# A nanobody interface on ribosomal protein uL14c

## The covered surface

The nanobody covers a patch of strands and adjoining loops on large ribosomal subunit protein uL14c from Oenothera glazioviana. Valines and isoleucines give the patch a nonpolar middle, and charged and polar side chains surround it.

The target sequence is: MIQPQTRLNVADNSGARELMCIRIIGASNRRYAHIGDIIVAVIKEALPSTSLERSEVVRAVIVRTCKELKCDDGIIIRYDDNAAVVIDQEGNPKGTRVFGAIAHELRELSFTKIVSLAPEVL

The starting nanobody is: QWQLVESGGGLVQAGGSLRLSCTASGFTTSLYDMGWYRQTAGNEREWVAFILNDGDSSYADSVKGRFTISRDNAKNTVYLQMNSLKPEDTAVYYCATILPSNYFPNSWGQGTPVTVSS

The predicted pose of the binder on its target:
Amino acid sequence: MIQPQTRLNVADNSGARELMCIRIIGASNRRYAHIGDIIVAVIKEALPSTSLERSEVVRAVIVRTCKELKCDDGIIIRYDDNAAVVIDQEGNPKGTRVFGAIAHELRELSFTKIVSLAPEVL
Amino acid sequence: QWQLVESGGGLVQAGGSLRLSCTASGFTTSLYDMGWYRQTAGNEREWVAFILNDGDSSYADSVKGRFTISRDNAKNTVYLQMNSLKPEDTAVYYCATILPSNYFPNSWGQGTPVTVSS
């Protein structure tokens, strides 16, 4: 489950490689972030020579979780990692590519720009 | 054209208080997530506190309960009220927007030094 202190992989080419969740934006009583939720996170690893640095705080949207998801057709999907895409305040991705599979629920939640950058939508 | 100017640092004895200010020109701080960071010599910069554009705020564990971030929209200024200061709080303090390099060139200023003597 994704909560404050959870480490997440970055599933884009923004320059950040690993995040740690600080806060979940939105519904004040939720303890856990789900696919499509926006978090505030601190960068724990970043590629050298990029605009993003360790210790910087960013917004990100959850695109994969290790938690099992029951789909409408009864298929259960569980991703191998917790992953997020770095975004600005308007929800636009900072990177130009998304790596790995992302959940189809993101299209239903209106993250169409992120979905368009992904190689595979489950 | 966008500028952030930090001020309010200085020398203070342990247990004392300081109020740091971050005044923006060229943009409206209430539209953006704003944060305070600090850096000691030879170490990486660390986040201290942030305030989201909706006014919600969060703090690093090392300062929780002692520091308060706030915003005065009329003055286009973000504050960091630092109470119960410890020598470990000695650092240069920086104000920034959360995603500065994509939308805000040169987001890091010179900072405002804070020294807490024992």

Numbering runs sequentially along each chain and follows no antibody scheme. Residues belong to the binder unless marked as the target's.

At the start, framework residues Y37 and W47 meet target V57, while E44 and R45 form salt bridges with target R54 and E53. Of the three binding loops, CDR1 lies against target Q89 and R59, CDR2 covers the region around target R23, and CDR3 reaches target V57 and V58.

Each round ranks a variant, carrying one or more swaps, against the running best. All structures and binding changes are computed predictions, not measurements.

## The CDR3 edge

Round 1 makes the swap S101R, at a serine that only grazes target K94. The variant is predicted to match the running best and is not kept. The arginine finds no lasting partner, which may be why its added length and charge count for little.

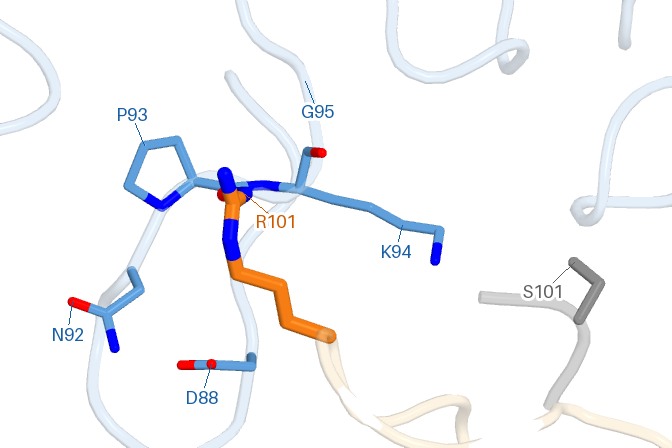
S101R near target D88, N92 and K94, with the old binder laid onto the new pose; the old side chain is gray, the new one orange and the target's residues blue. Each close-up shows one of several predicted models, with close polar atoms joined by dashes; the text follows the consensus of the predictions, so the two can differ.

Consider N102R in round 2, where the asparagine also just brushes target K94. Predicted affinity is neither raised nor lowered, so N102 stays. This arginine likewise makes no steady contact.

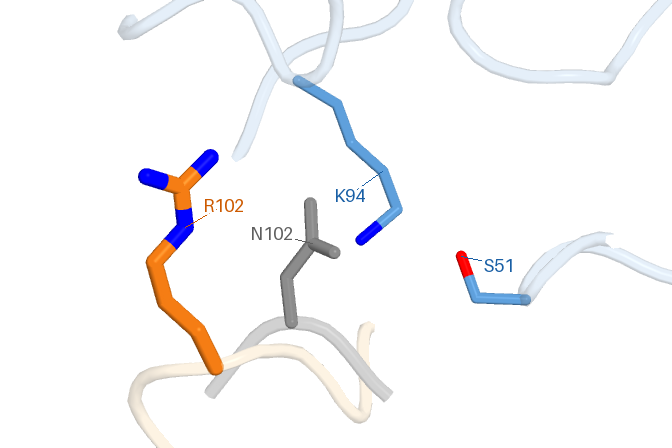
N102R with target S51 and K94.

Round 3 tries N102H at the same lightly touching asparagine. In the model, the variant seems to bind about as strongly as the running best, and it is set aside. Histidine does not engage the target either, suggesting that this side chain contributes little in the starting design.

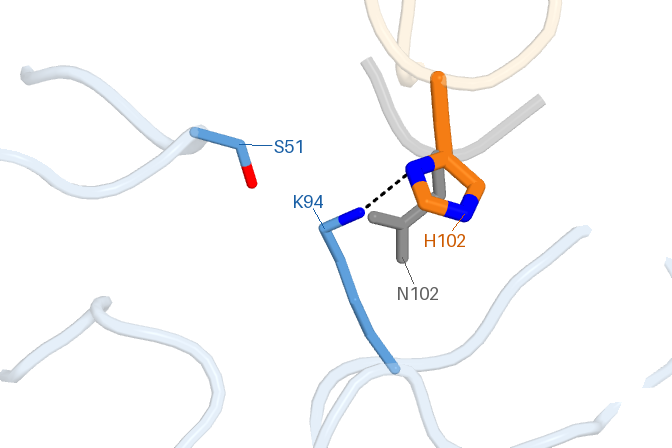
N102H with target S51 and K94.

In round 4, Y103F removes the hydroxyl from a tyrosine that skims target D88 and N92. The variant ties with the running best in computed binding, and Y103 remains. Phenylalanine holds no stable contact, and the hydroxyl appears dispensable.

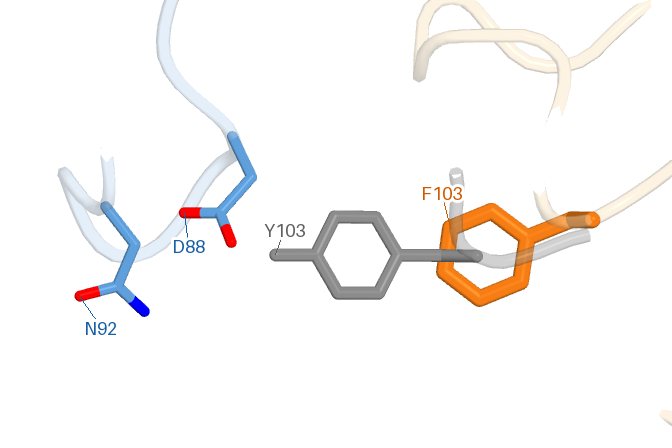
Y103F with target D88 and N92.

## The strands and their arginines

Round 5 pairs L52W with L99Q. Binder L52 rests on target I25, while L99 lies loosely near target L52, V58, V86, I87, D88 and K94. Predicted affinity is sharply lowered, and both swaps are dropped. The model cannot place this variant with confidence. Tryptophan may be too bulky, or glutamine too polar for its largely nonpolar neighbors, but the two effects cannot be separated.

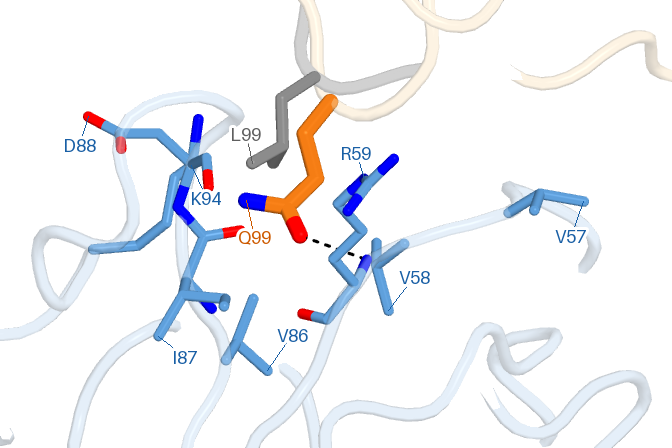
L99Q among target V58, V86, I87, D88 and K94.

Round 6 introduces D56Y, replacing an aspartate that forms a salt bridge with target R23. The prediction is that this variant binds less strongly than the running best, so D56 stays. No reliable arrangement emerges. Although an aromatic ring can stack against arginine, here it probably fails to make up for the lost negative charge.

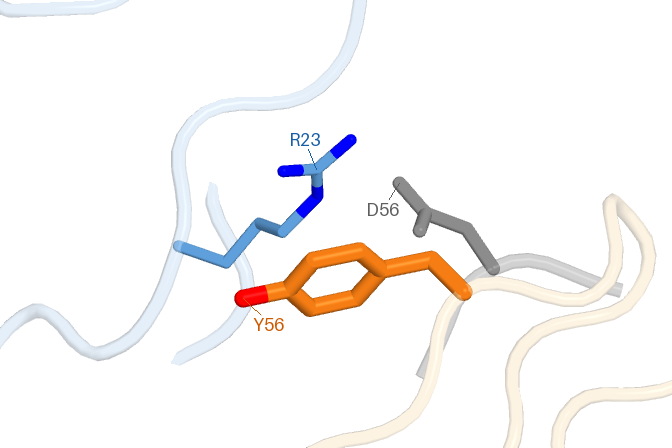
D56Y with target R23.

The swap in round 7 is D33L. The aspartate forms a salt bridge with target R59, lies against target Q89 and shares a backbone hydrogen bond with it. The variant is predicted to underperform the running best by a wide margin and is discarded. Its position on the target is uncertain. Leucine is branched like aspartate but uncharged, so it likely leaves target R59 without a partner.

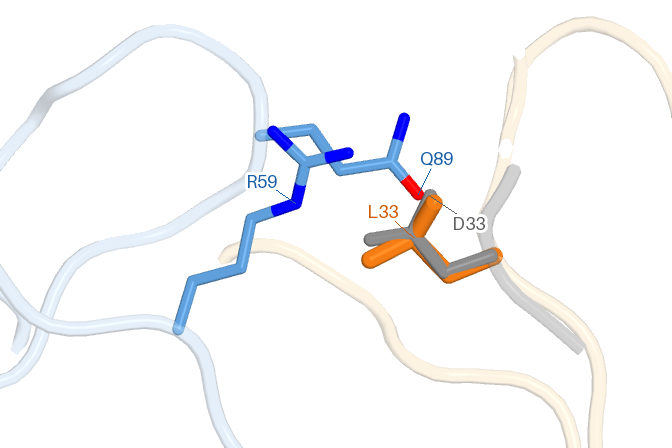
D33L with target R59 and Q89, the variant laid onto the earlier design's pose.

Take S58G and I98M together in round 8. S58 makes only glancing contact with target I22 and R23, whereas I98 sits on target V57 and V58. Predicted affinity is greatly raised, and this variant becomes the running best. G58 remains at the fringe of target R23, M98 covers the same valines, and D33 loses its backbone hydrogen bond to target Q89. Flexible, unbranched methionine may fit the valines more closely, and glycine may ease the CDR2 backbone, but this round cannot divide the credit.

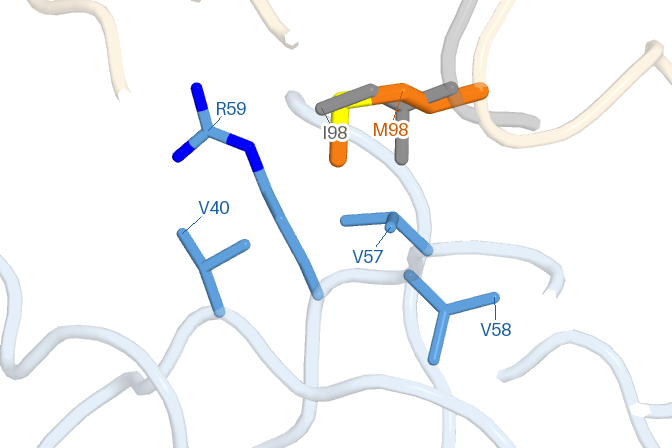
I98M with target V40, V57, V58 and R59.

Round 9 combines L52I and L99M. By now binder L52 contacts both target I25 and V40, and L99 leans on target D88. The modelled variant seems to bind less strongly than the running best, so both leucines stay. I52 keeps target I25 but loses V40, while M99 still meets target D88. W47 and F50 lose target V42 and V57 respectively, although D33 regains its backbone hydrogen bond. Looser packing across the nonpolar middle is a plausible cause, and either swap could contribute.

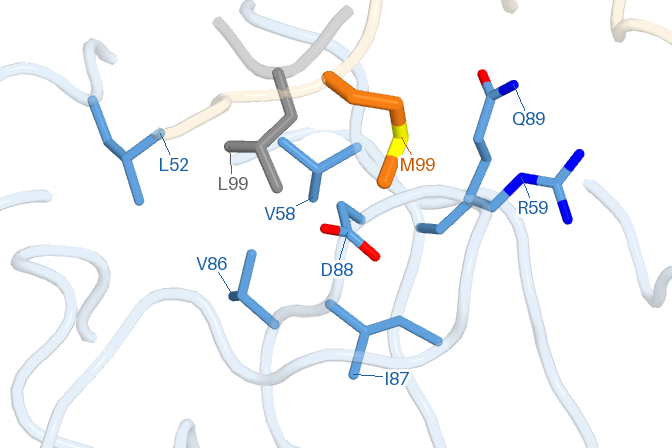
L99M among target L52, V58, V86, I87 and D88.

In round 10, D56G removes the salt-bridge partner of target R23, and L99E replaces the leucine against target D88. The pair falls far short of the running best in predicted binding and is rejected. With no dependable model of the complex, the explanation is tentative: one swap gives up an attraction between charges, and the other may bring two acids together.

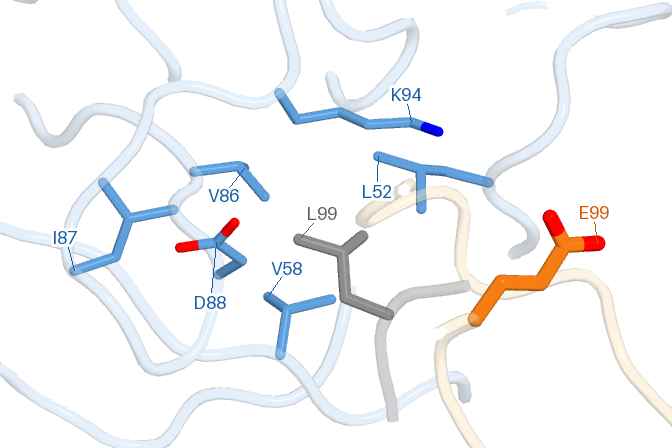
L99E near target V58, D88 and K94, the variant laid onto the earlier design's pose.

## The margins of CDR3 and CDR1

Consider P100H in round 11, at a proline that scarcely reaches target K94. Predicted affinity is raised, and H100 joins G58 and M98 in the running best. The histidine only brushes target E56, so direct contacts do not explain the gain. Removing proline's backbone constraint may let CDR3 settle differently.

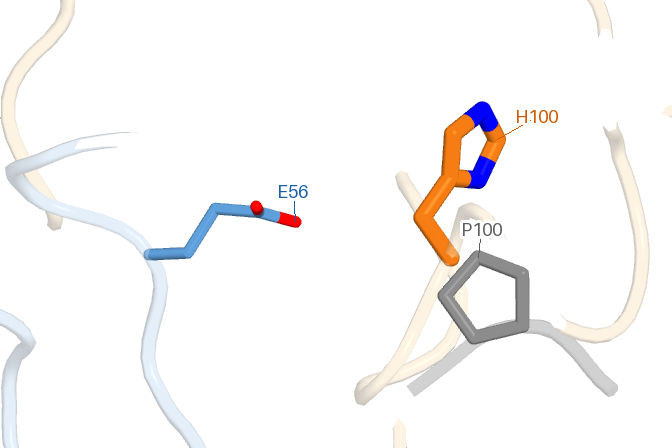
P100H with target E56.

Round 12 makes the swap L31Q, at a leucine now only faintly in touch with target Q89. In the prediction, the variant seems to bind more strongly than the running best, which it replaces. Glutamine touches target Q89 just as lightly. A polar side chain may suit an exposed position, but the contacts offer no clear reason.

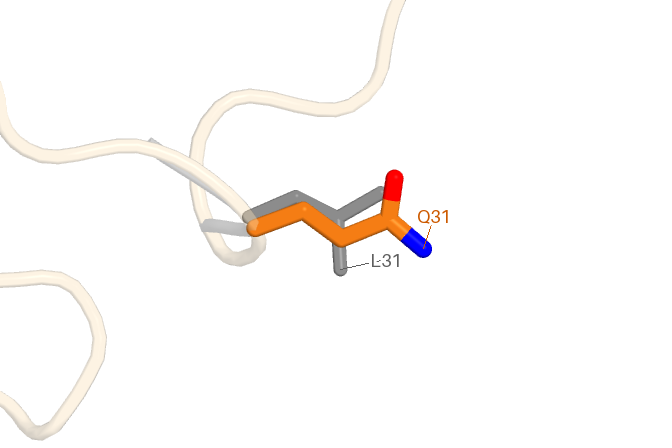
L31Q, with no target residue close enough to be drawn.

## CDR2 and CDR3 over the nonpolar middle

Round 13 tests F50Q, at a phenylalanine that spans target I22, R23, V40 and V57. The variant is predicted to underperform the running best severely, and F50 stays. The model settles on no trustworthy placement. A smaller, polar amide probably cannot replace the broad ring as a cover for this mostly nonpolar surface.

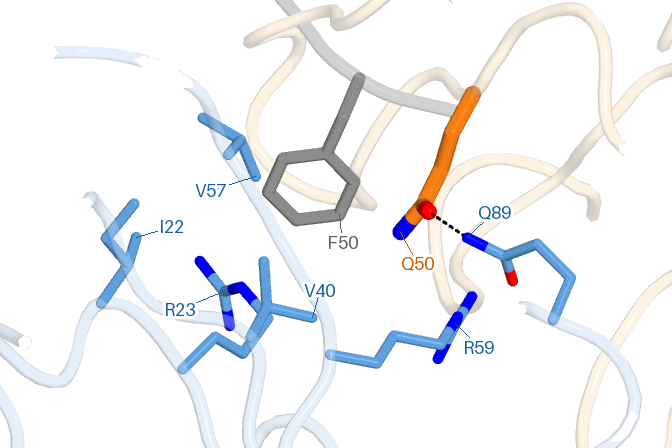
F50Q with target I22, R23, V40 and V57.

Round 14 brings together L52A and Y103F. The leucine lies on target I25 and V40, and the tyrosine grazes target D88 and Q89. Computed affinity is much lowered, and neither swap is kept. The bound arrangement is unresolved. Because Y103F alone is neutral in round 4, albeit in an earlier design, the likelier cause is that alanine is too short to fill the leucine's place.

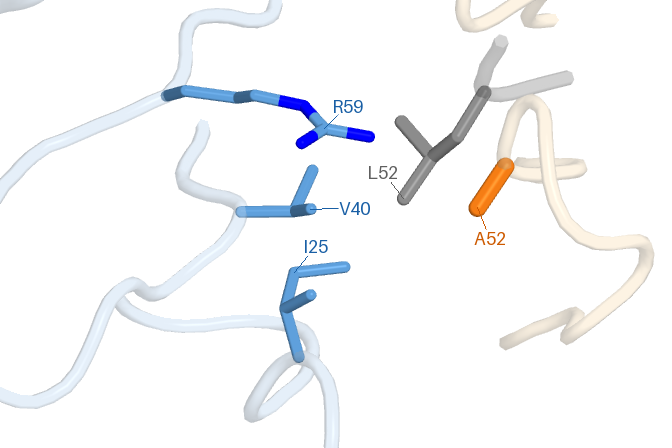
L52A with target I25, V40 and R59.

In round 15, F50M replaces the ring over target I22, R23, V40 and V57, while S101F replaces a serine that now touches and hydrogen-bonds to target S51. As modelled, the variant seems to bind far less strongly than the running best, and it is dropped. M50 retains only target R23 and V40, and F101 lies instead against target D88, P93 and K94.

Elsewhere, Y32 loses target Q89, W47 loses target V42, and N102 loses a hydrogen bond to target K94, while Q31 and D33 gain backbone hydrogen bonds to target Q89. Thinner coverage at position 50 would agree with the F50Q result, though a disturbed CDR3 may also matter.

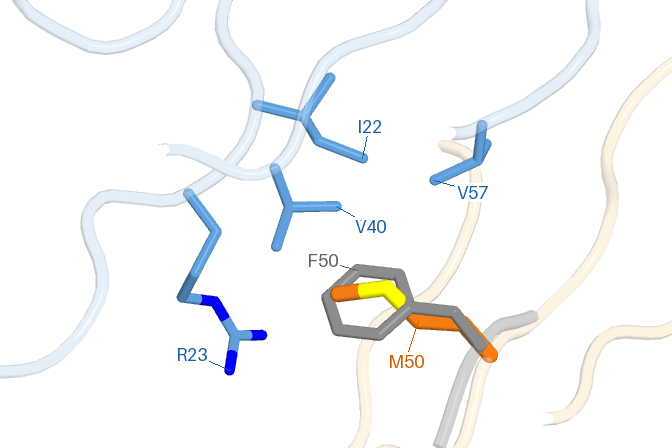
F50M with target I22, R23, V40 and V57.

Round 16 couples S57Y with M98I. S57 makes a backbone hydrogen bond to target R23, and M98 rests on target V57 and V58. The pair is predicted to underperform the running best and is not adopted. Y57 hardly meets target R23, and I98 keeps only target V57. Contact with target Q89 shifts from Y32 to Q31 and D33, L99 leaves target D88, and S101 loses its hydrogen bond to target S51. These scattered changes suggest a shift in seating that either swap could cause.

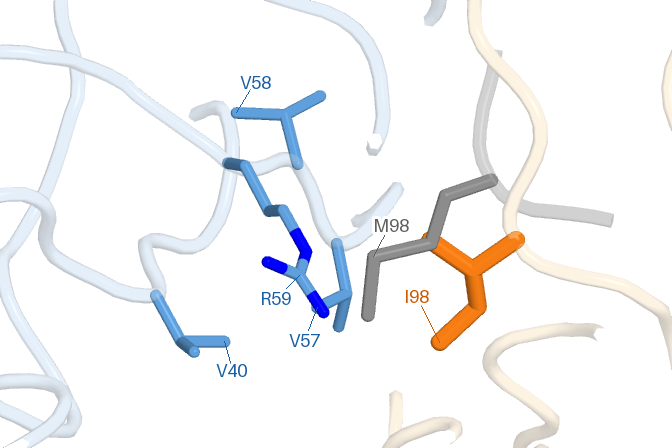
M98I, as part of the paired swap, with target V40, V57, V58 and R59.

Round 17 takes M98I alone, again replacing the methionine over target V57 and V58. Predicted affinity is lowered, so M98 stays. Isoleucine still contacts both valines, but N53 loses a hydrogen bond to target R59. This isolates a preference for methionine, perhaps because isoleucine's branch near the backbone hinders a close fit. It also leaves open whether S57Y carries any cost of its own.

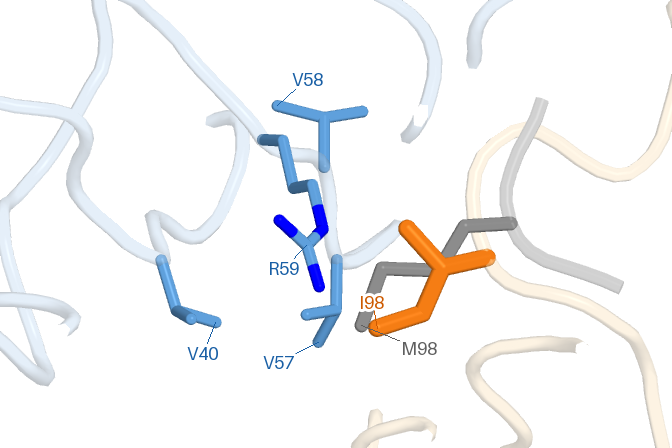
M98I alone, with target V40, V57, V58 and R59.

## The interface as a whole

The best design of the series carries L31Q, S58G, I98M and P100H. It is predicted to bind far better than the start, and its interface is modelled with confidence.

Its sequence is: QWQLVESGGGLVQAGGSLRLSCTASGFTTSQYDMGWYRQTAGNEREWVAFILNDGDSGYADSVKGRFTISRDNAKNTVYLQMNSLKPEDTAVYYCATMLHSNYFPNSWGQGTPVTVSS

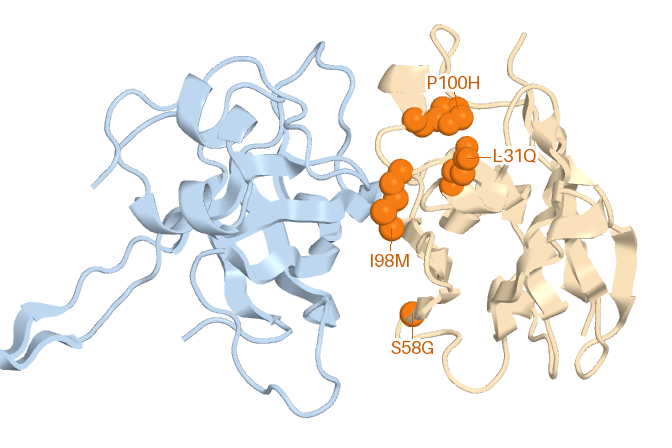
The whole final complex, with the target pale blue, the binder pale orange and the side chains that differ from the start as orange spheres.

The predictions favor a binder that covers the target's nonpolar strands with well-fitted hydrophobic side chains: an aromatic ring at position 50, a flexible methionine at 98 and, on the evidence of paired swaps only, leucine at 52. Beside these, they favor aspartates at 33 and 56, opposite target R59 and R23. Y37, E44, R45 and W47 supply framework contacts, though no round tests them.

At the margins, the predictions prefer glutamine to leucine at 31 and histidine to proline at 100, for reasons the contacts leave unclear. Glycine at 58 and leucine at 99 belong to the best design, but neither position is varied alone. Positions 101 to 103 tolerate the swaps tried in the starting design, yet S101 and N102 hydrogen-bond to the target in the best one, so that tolerance may not carry over. The changes to avoid, by these predictions, are removing either aspartate's charge, replacing the ring at 50, returning to isoleucine at 98 and, more tentatively, altering the size or branching at 52 or placing a polar or acidic side chain at 99.